# Refining a nanobody against a Bacillus helix-turn-helix protein

The target is a helix-turn-helix domain-containing protein from Bacillus.

Target sequence: MMQWKALNEMDLLTLNVLELPLHQQVLIKRTLENTKQVDLGKRLGLTQEQVSAIERGKCRIPVECLAEIIRYLYKDGGSNEK

Starting nanobody, numbered sequentially along the chain: QVQLQESGGGLVQAGGSLRLSCAASGSVSNVNVMGWYRQAPGKEREFVAAITNIGEEYYRDSVKGRFTISRDNAKNTVYLQMNSLKPEDTAVYYCAAWIIRGGISREYWGQGTQVTVSS

A model of the two together, with the target as the first chain:
């Protein structure tokens, strides 16, 4: 466990998550947070099945969800909008 | 800190083409997503297209096949090629960018550029 966890953490630290497709970033963040797909679905207005399909790359992220997915993936730092 | 400057808007006849550009300047780093929204008079601002730093493209259904988004990462510039324009495409087009730094996302918007499509 310790060797596997240390190696896995090193792989994550050397992996630029921002260079991954958005659906993989969603899978990684949800899994690391221990969040259920159904609960993420409630936030995004999607079913558990839709979240699963998106995470596996079987369905495209709906454009209606794109902004909320970015807010889910990263802490909201605000906007310059007036 | 970061400014977005749109260009390329104007007046065009239906069936015509326009190319919008949006350059990000200032303290730019890690521009993860760039894109375009539009707002017609009396309507809510709506998504048009977006492109990620790795080239994933997203389009509103009503523009898919007519509009093409692209970006030049070296210049932090996004482009929207608009073909087969319709009067329904008339709107102010806003450039948007999401810049990720330290796990924090900041949202930046341009002032907008007018696109008018006459019949």
């Amino acid at each position: 466990m310790m060797q596997w966890k240390a190696l896995n953490e090193m792989d994550l630290l050397t992996l630029n998550v921002l260079e991954l497709p958005l659906h993989q970033q969603v899978l990684i963040k949800r899994t690391l947070e221990n969040t259920k797909q159904v609960d993420l679905g409630k936030r995004l207005g999607l079913t558990q099945e839709q979240v699963s399909a998106i995470e596996r790359g079987k369905c495209r992220i709906p454009v209606e969800c794109l902004a909320e997915i970015i807010r889910y993936l990263y802490k909201d730092g605000g906007s310059n909008e007036k | 800190q970061v400014q977005l400057q749109e260009s390329g808007g104007g007046l065009v006849q239906a069936g015509g083409s326009l190319r919008l550009s949006c350059a990000a300047s200032g303290s730019v780093s890690n521009v993860n997503v760039m894109g375009w929204y539009r707002q017609a008079p009396g309507k809510e601002r709506e998504f048009v297209a977006a492109i990620t730093n790795i080239g994933e493209e997203y389009y509103r259904d009503s523009v898919k096949g007519r509009f093409t988004i692209s970006r030049d990462n070296a210049k932090n510039t996004v482009y929207l090629q608009m073909n087969s324009l319709k009067p329904e495409d008339t709107a102010v087009y806003y450039c948007a960018a999401w810049i990720i730094r330290g796990g924090i996302s900041r949202e930046y918007w341009g002032q907008g550029t007018q696109v008018t499509v006459s019949s």

All structures and binding outcomes here are computer predictions rather than measurements.

## 1. What happens on mutating the binder's glutamate 56 to arginine?

Predicted affinity is much lower. Glu56, in CDR2, rests against target Pro21 and hydrogen-bonds to the backbone of target Leu22. With arginine, no reliable pose emerges, so the cause is uncertain.

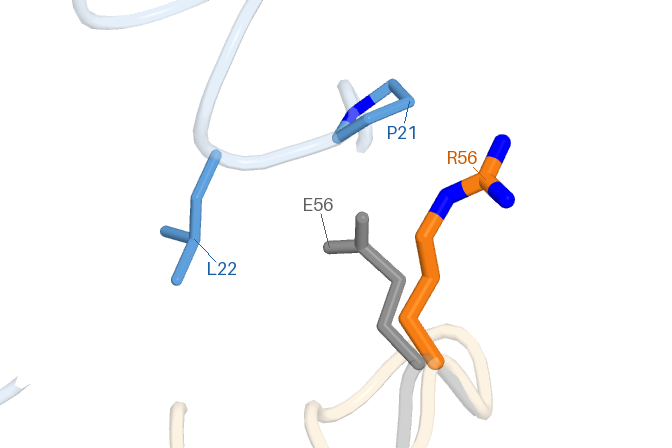
Glutamate 56 (gray) to arginine (orange), with target Pro21 and Leu22 in blue. The close-ups each come from a single predicted structure, whose polar contacts are dashed; the description keeps to bonds found in a majority of the models.

## 2. What about glutamate 56 to tyrosine?

This too is predicted to be strongly deleterious, again without a dependable pose. Arginine and tyrosine differ in charge but are both large, which suggests limited room here.

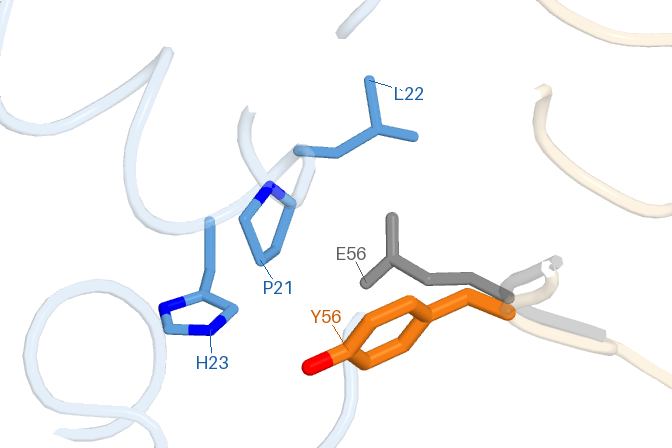
Glutamate 56 to tyrosine, beside target Pro21, Leu22 and His23.

## 3. How does isoleucine 104 to serine fare?

Predicted affinity is lower. In CDR3, isoleucine touches target Lys75, whereas serine touches Asp76. Binder Gly103 and Ser105 lose their backbone hydrogen bonds with Lys75, and framework Arg45 its salt bridge to target Glu81. Isoleucine may help keep the loop aligned.

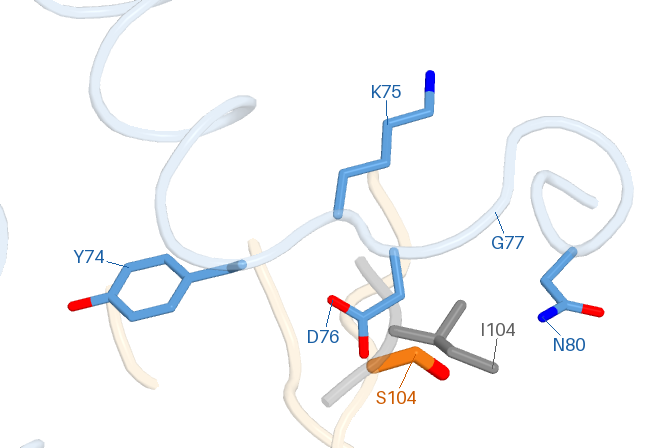
Isoleucine 104 to serine, near target Lys75 and Asp76.

## 4. What follows from threonine 52 to methionine?

The mutation is predicted to be deleterious. Thr52, in CDR2, lies against target Leu22. A longer side chain may crowd that spot, but the mutant cannot be placed reliably enough to tell.

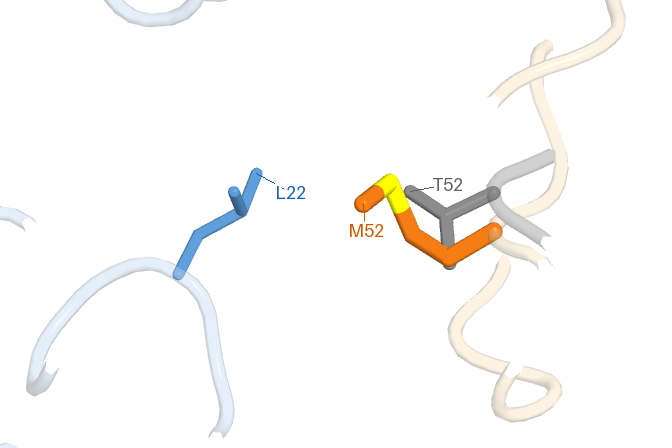
Threonine 52 to methionine, beside target Leu22.

## 5. What does asparagine 32 to tyrosine do?

Predicted affinity is higher, and this design becomes the incumbent, the base for further mutations. Asn32, in CDR1, only grazes target Leu18 and Tyr74. Tyrosine packs against both and hydrogen-bonds to target Gln25. Covering this hydrophobic patch probably outweighs small losses elsewhere.

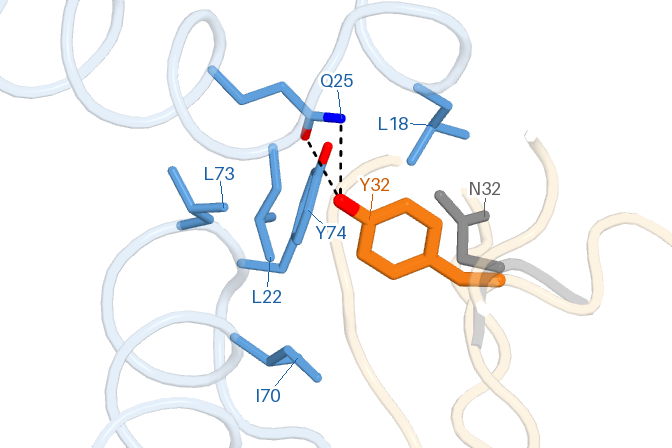
Asparagine 32 to tyrosine, among target Leu18, Gln25 and Tyr74.

## 6. How do isoleucine 54 to glycine and tyrosine 58 to phenylalanine fare together?

The CDR2 pair is predicted to be neutral and is not kept. Glycine gives up packing against target Glu19 and Pro21. The ring at 58 keeps target Leu66 but trades Arg60 and Val63 for Leu22 and Ile61. Gains and losses may cancel.

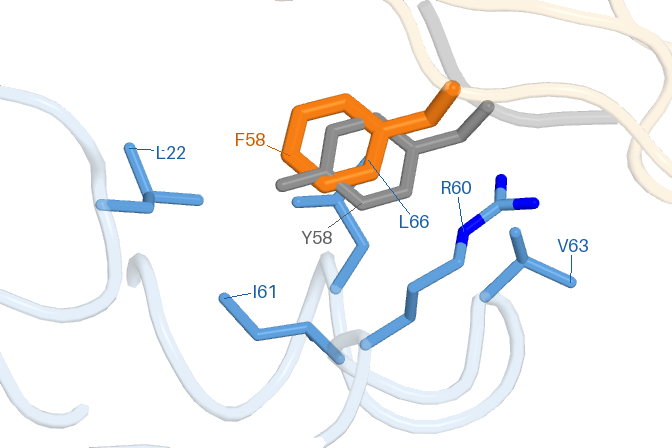
Tyrosine 58 to phenylalanine, near target Leu22, Ile61 and Leu66.

## 7. What comes of asparagine 53 to histidine?

Predicted affinity is lower. Either residue hydrogen-bonds from CDR2 to the backbone of target Leu18. Binder Tyr32 loses contact with target Tyr74, hinting that the bulkier histidine disturbs the neighboring loop.

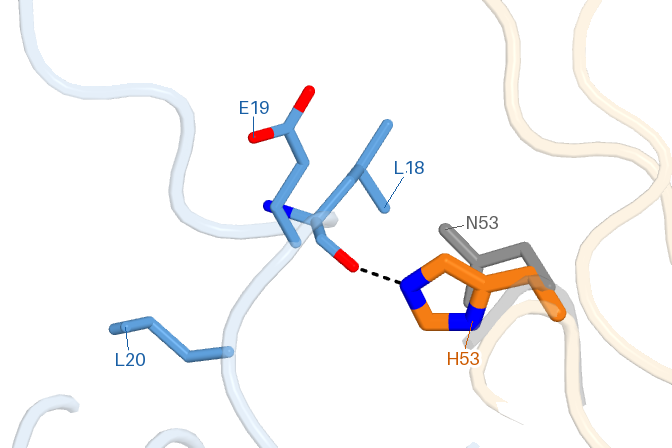
Asparagine 53 to histidine, beside target Leu18, Glu19 and Leu20.

## 8. What is the effect of tyrosine 32 to methionine?

It is predicted to be beneficial, and Met32 joins the incumbent. Methionine gives up target Leu18, Tyr74 and Gln25 to settle against Leu22 and Ile70. Binder Asn53 and Tyr58 gain hydrogen bonds to the target backbone at Leu20 and Ile61, respectively. A flexible hydrophobic chain seems to fit here better than a rigid ring.

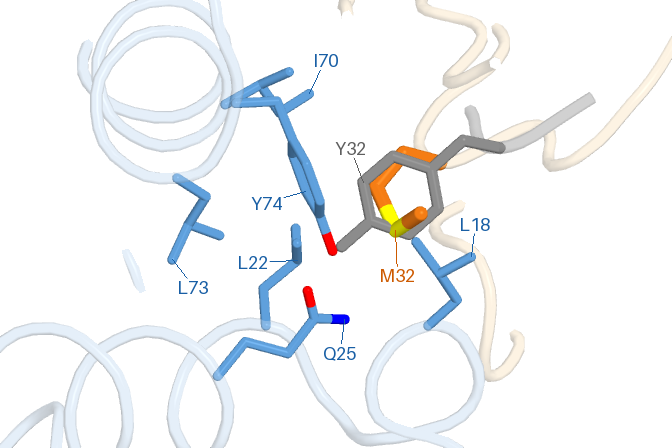
Tyrosine 32 to methionine, among target Leu18, Leu22, Ile70 and Tyr74.

## 9. What about serine 105 to methionine?

Predicted affinity is far lower. Ser105, in CDR3, pairs its backbone with target Lys75 and Gly77. Methionine replaces those hydrogen bonds with packing against target Tyr74 and Lys75. The binder shifts, and its Met32 leaves target Leu22 and Ile70, suggesting that position 105 has little spare room.

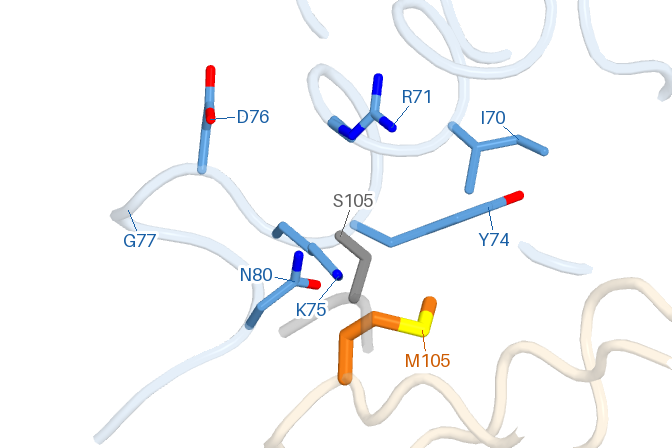
Serine 105 to methionine, near target Tyr74, Lys75 and Gly77.

## 10. What do valine 33 to leucine and isoleucine 100 to arginine do together?

They are predicted to be strongly deleterious. Leu33, in CDR1, keeps target Ile70 and adds Leu66. Arg100, in CDR3, keeps target Leu18 but loses Tyr74 and hydrogen-bonds to Asn8 as the binder moves. A charge on a hydrophobic patch could be costly, though this trial cannot separate the mutations.

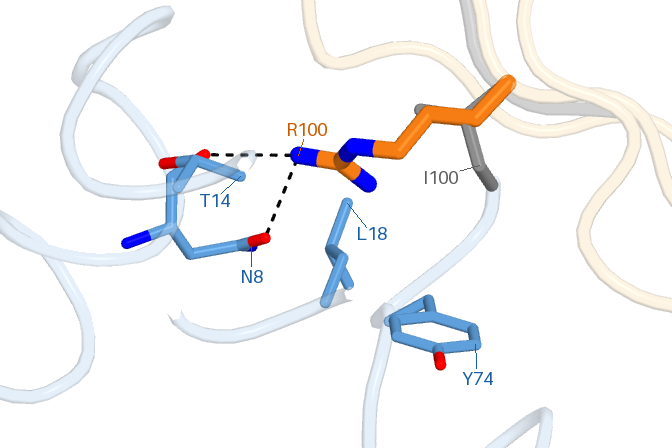
Isoleucine 100 to arginine, with the old binder overlaid on the new pose, near target Asn8, Leu18 and Tyr74.

## 11. And methionine 32 to tyrosine with isoleucine 100 to arginine?

Predicted affinity is lower. Position 32 swaps target Leu22 and Ile70 for Leu18 and Tyr74, while Arg100 loses Tyr74 and scarcely reaches Leu18. The pose changes again, and either mutation could contribute.

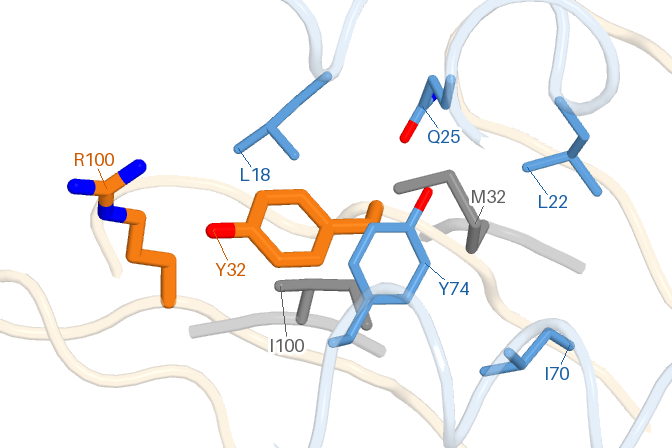
Methionine 32 to tyrosine and isoleucine 100 to arginine, around target Leu18, Leu22, Ile70 and Tyr74.

## 12. How does tyrosine 58 to phenylalanine fare alone?

It is predicted to be deleterious. In this incumbent, Tyr58 hydrogen-bonds to the backbone of target Ile61. Phenylalanine, lacking the hydroxyl, loses that bond and touches only target Leu22 and Leu66. The bond was absent in trial 6, which may explain the difference, although position 54 also changed there.

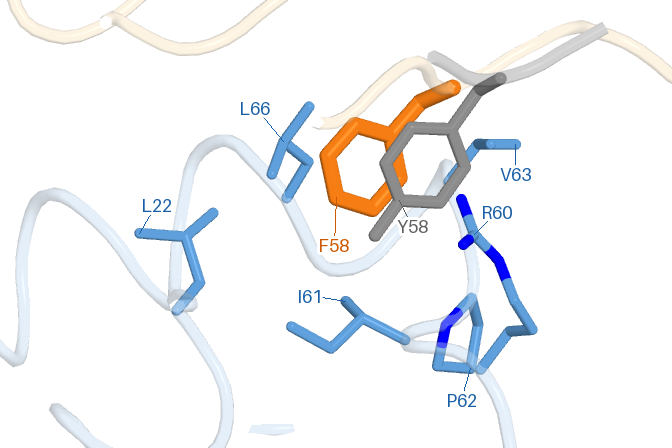
Tyrosine 58 to phenylalanine, among target Leu22, Arg60, Ile61 and Leu66.

## 13. What comes of valine 33 to leucine with isoleucine 54 to glycine?

Predicted affinity is higher, and both mutations enter the incumbent. Leucine spans target Leu66 and Ile70, where valine reaches only Ile70. Glycine lets go of target Pro21, and binder Thr52 regains target Leu22. Fuller hydrophobic packing or a more flexible CDR2 could be responsible, as neither mutation is tested alone.

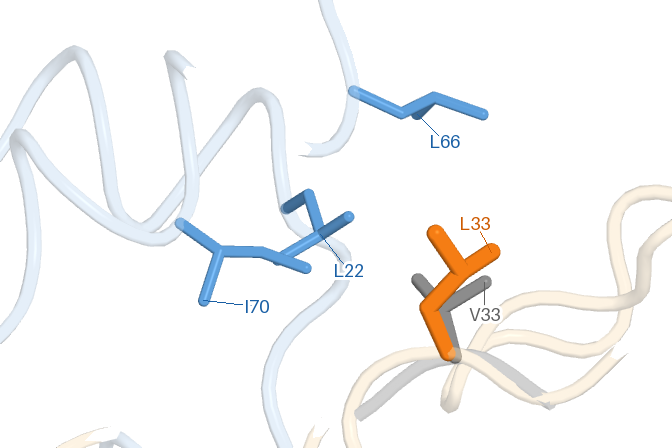
Valine 33 to leucine, beside target Leu22, Leu66 and Ile70.

## 14. What does methionine 32 to tyrosine do in this setting?

Predicted affinity is much lower. Tyrosine keeps target Leu22 and Ile70, trades Tyr74 for Leu18 and hydrogen-bonds to Gln25. However, binder Leu33 loses target Leu66, and the hydrogen bonds to target Leu20 and Ile61 disappear. The ring appears to fit at its neighbors' expense.

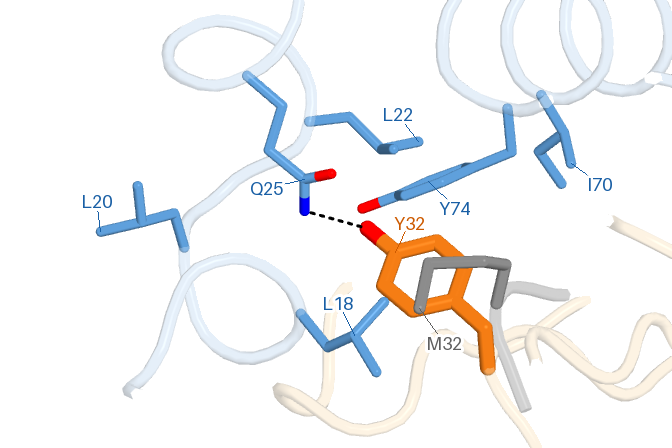
Methionine 32 to tyrosine, among target Leu18, Leu22, Gln25 and Ile70.

## 15. What about isoleucine 100 to arginine alone?

The mutation is predicted to be strongly deleterious. Arginine abandons target Leu18 and Tyr74 for Asn8, the binder shifts, and its Met32 loses target Ile70. This supports the inference that the patch favors a nonpolar side chain, and that arginine contributed to the losses in trials 10 and 11.

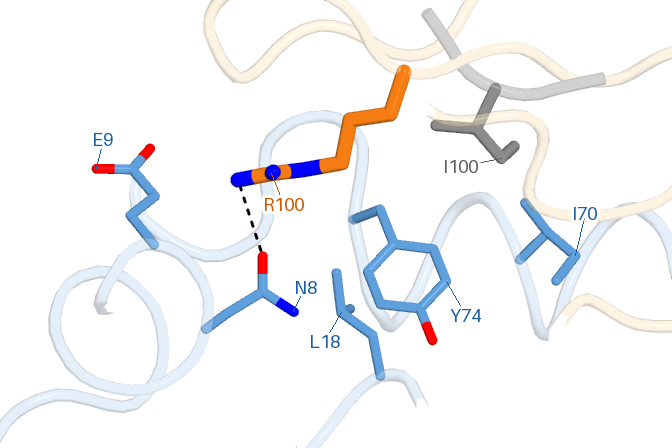
Isoleucine 100 to arginine, near target Asn8, Leu18 and Tyr74.

## 16. How does glutamate 56 to glutamine fare?

Predicted affinity is about the same, so the incumbent stays. Glu56 now lies against target Arg60, and glutamine does likewise. The negative charge seems dispensable when size is preserved.

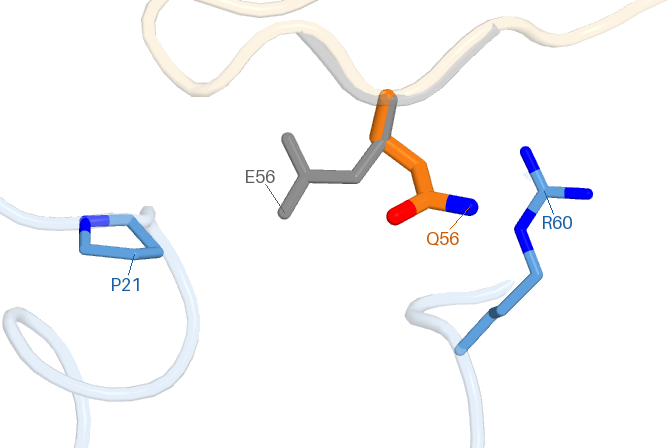
Glutamate 56 to glutamine, near target Pro21 and Arg60.

## 17. What follows from leucine 33 to tyrosine with glutamate 107 to serine?

Predicted affinity is far lower. Tyr33 still touches target Leu66 and Ile70. Ser107, in CDR3, keeps the backbone bonds to target Gly78, Ser79 and Asn80, and replaces packing against Ser79 with a hydrogen bond. These contacts do not explain the drop or show which mutation causes it.

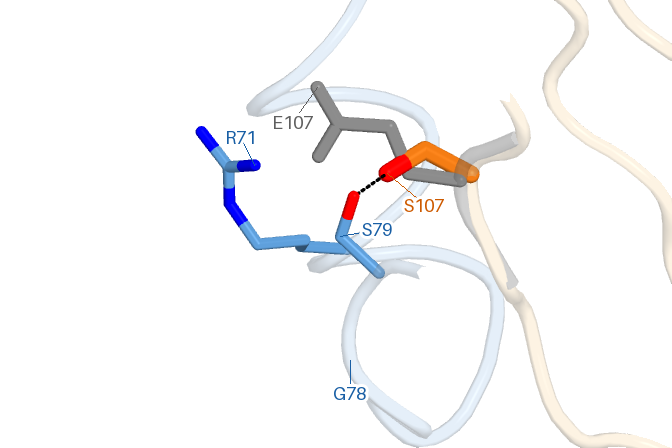
Glutamate 107 to serine, near target Arg71, Gly78 and Ser79.

## 18. And methionine 32 to asparagine with serine 105 to valine?

This pair is predicted to be strongly deleterious. Asn32 loses target Leu22 and Tyr74 while picking up Leu18. Val105 keeps its backbone bonds and adds contacts with target Ile70 and Tyr74, but binder Asn53 loses its hydrogen bonds to the target. Polarity at 32, bulk at 105, or both may be to blame.

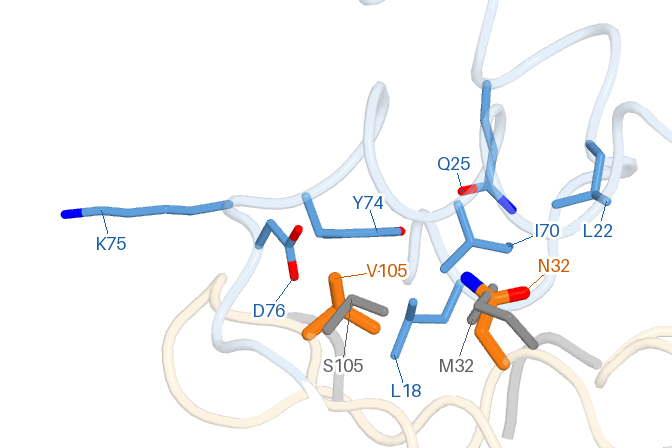
Methionine 32 to asparagine and serine 105 to valine, around target Leu18, Leu22, Ile70 and Tyr74.

## 19. What is the effect of asparagine 30 to arginine?

It is predicted to be neutral and is not kept. Arg30, in CDR1, retains target Leu18 and adds a salt bridge to target Glu19. The cost of immobilizing the charges and stripping their water may offset the attraction.

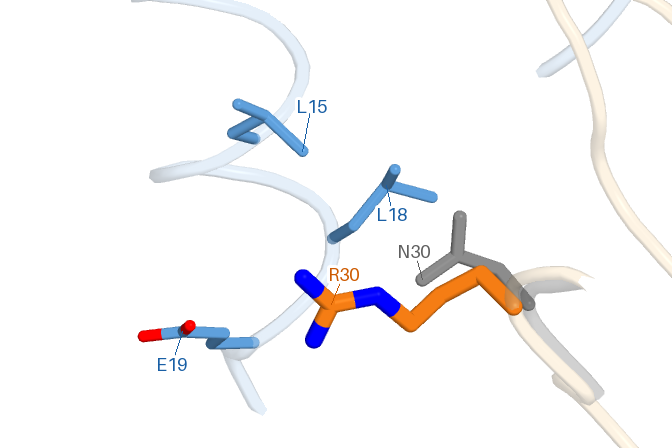
Asparagine 30 to arginine, beside target Leu15, Leu18 and Glu19.

## What the predictions favor

The best design carries asparagine 32 to methionine, valine 33 to leucine and isoleucine 54 to glycine. Its predicted affinity is much higher than the starting nanobody's, with moderate confidence in the modelled interface.

Final sequence: QVQLQESGGGLVQAGGSLRLSCAASGSVSNVMLMGWYRQAPGKEREFVAAITNGGEEYYRDSVKGRFTISRDNAKNTVYLQMNSLKPEDTAVYYCAAWIIRGGISREYWGQGTQVTVSS

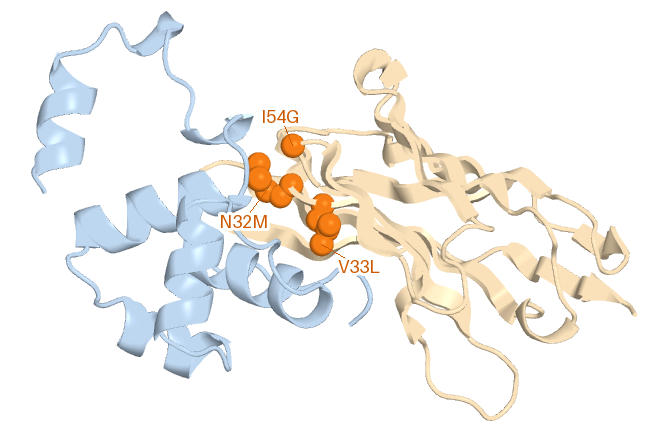
The final complex, with the target pale blue, the binder pale orange and the changed side chains as orange spheres.

The predictions favor nonpolar side chains over the target's Leu18, Leu22, Leu66, Ile70 and Tyr74: flexible methionine at binder position 32, isoleucine at 100, and leucine at 33 when paired with glycine at 54. Around this core, they favor hydrogen bonds to the target backbone from binder Asn53 and Tyr58. CDR3 pairs with the target stretch from Lys75 to Asn80, where the predictions prefer the binder's Ile104 and small Ser105.

They disfavor larger residues at binder positions 52, 53, 56 and 105, arginine at 100, and a return to tyrosine at 32. An added hydrogen bond or salt bridge does not by itself raise predicted affinity, especially when it comes at the cost of neighboring contacts.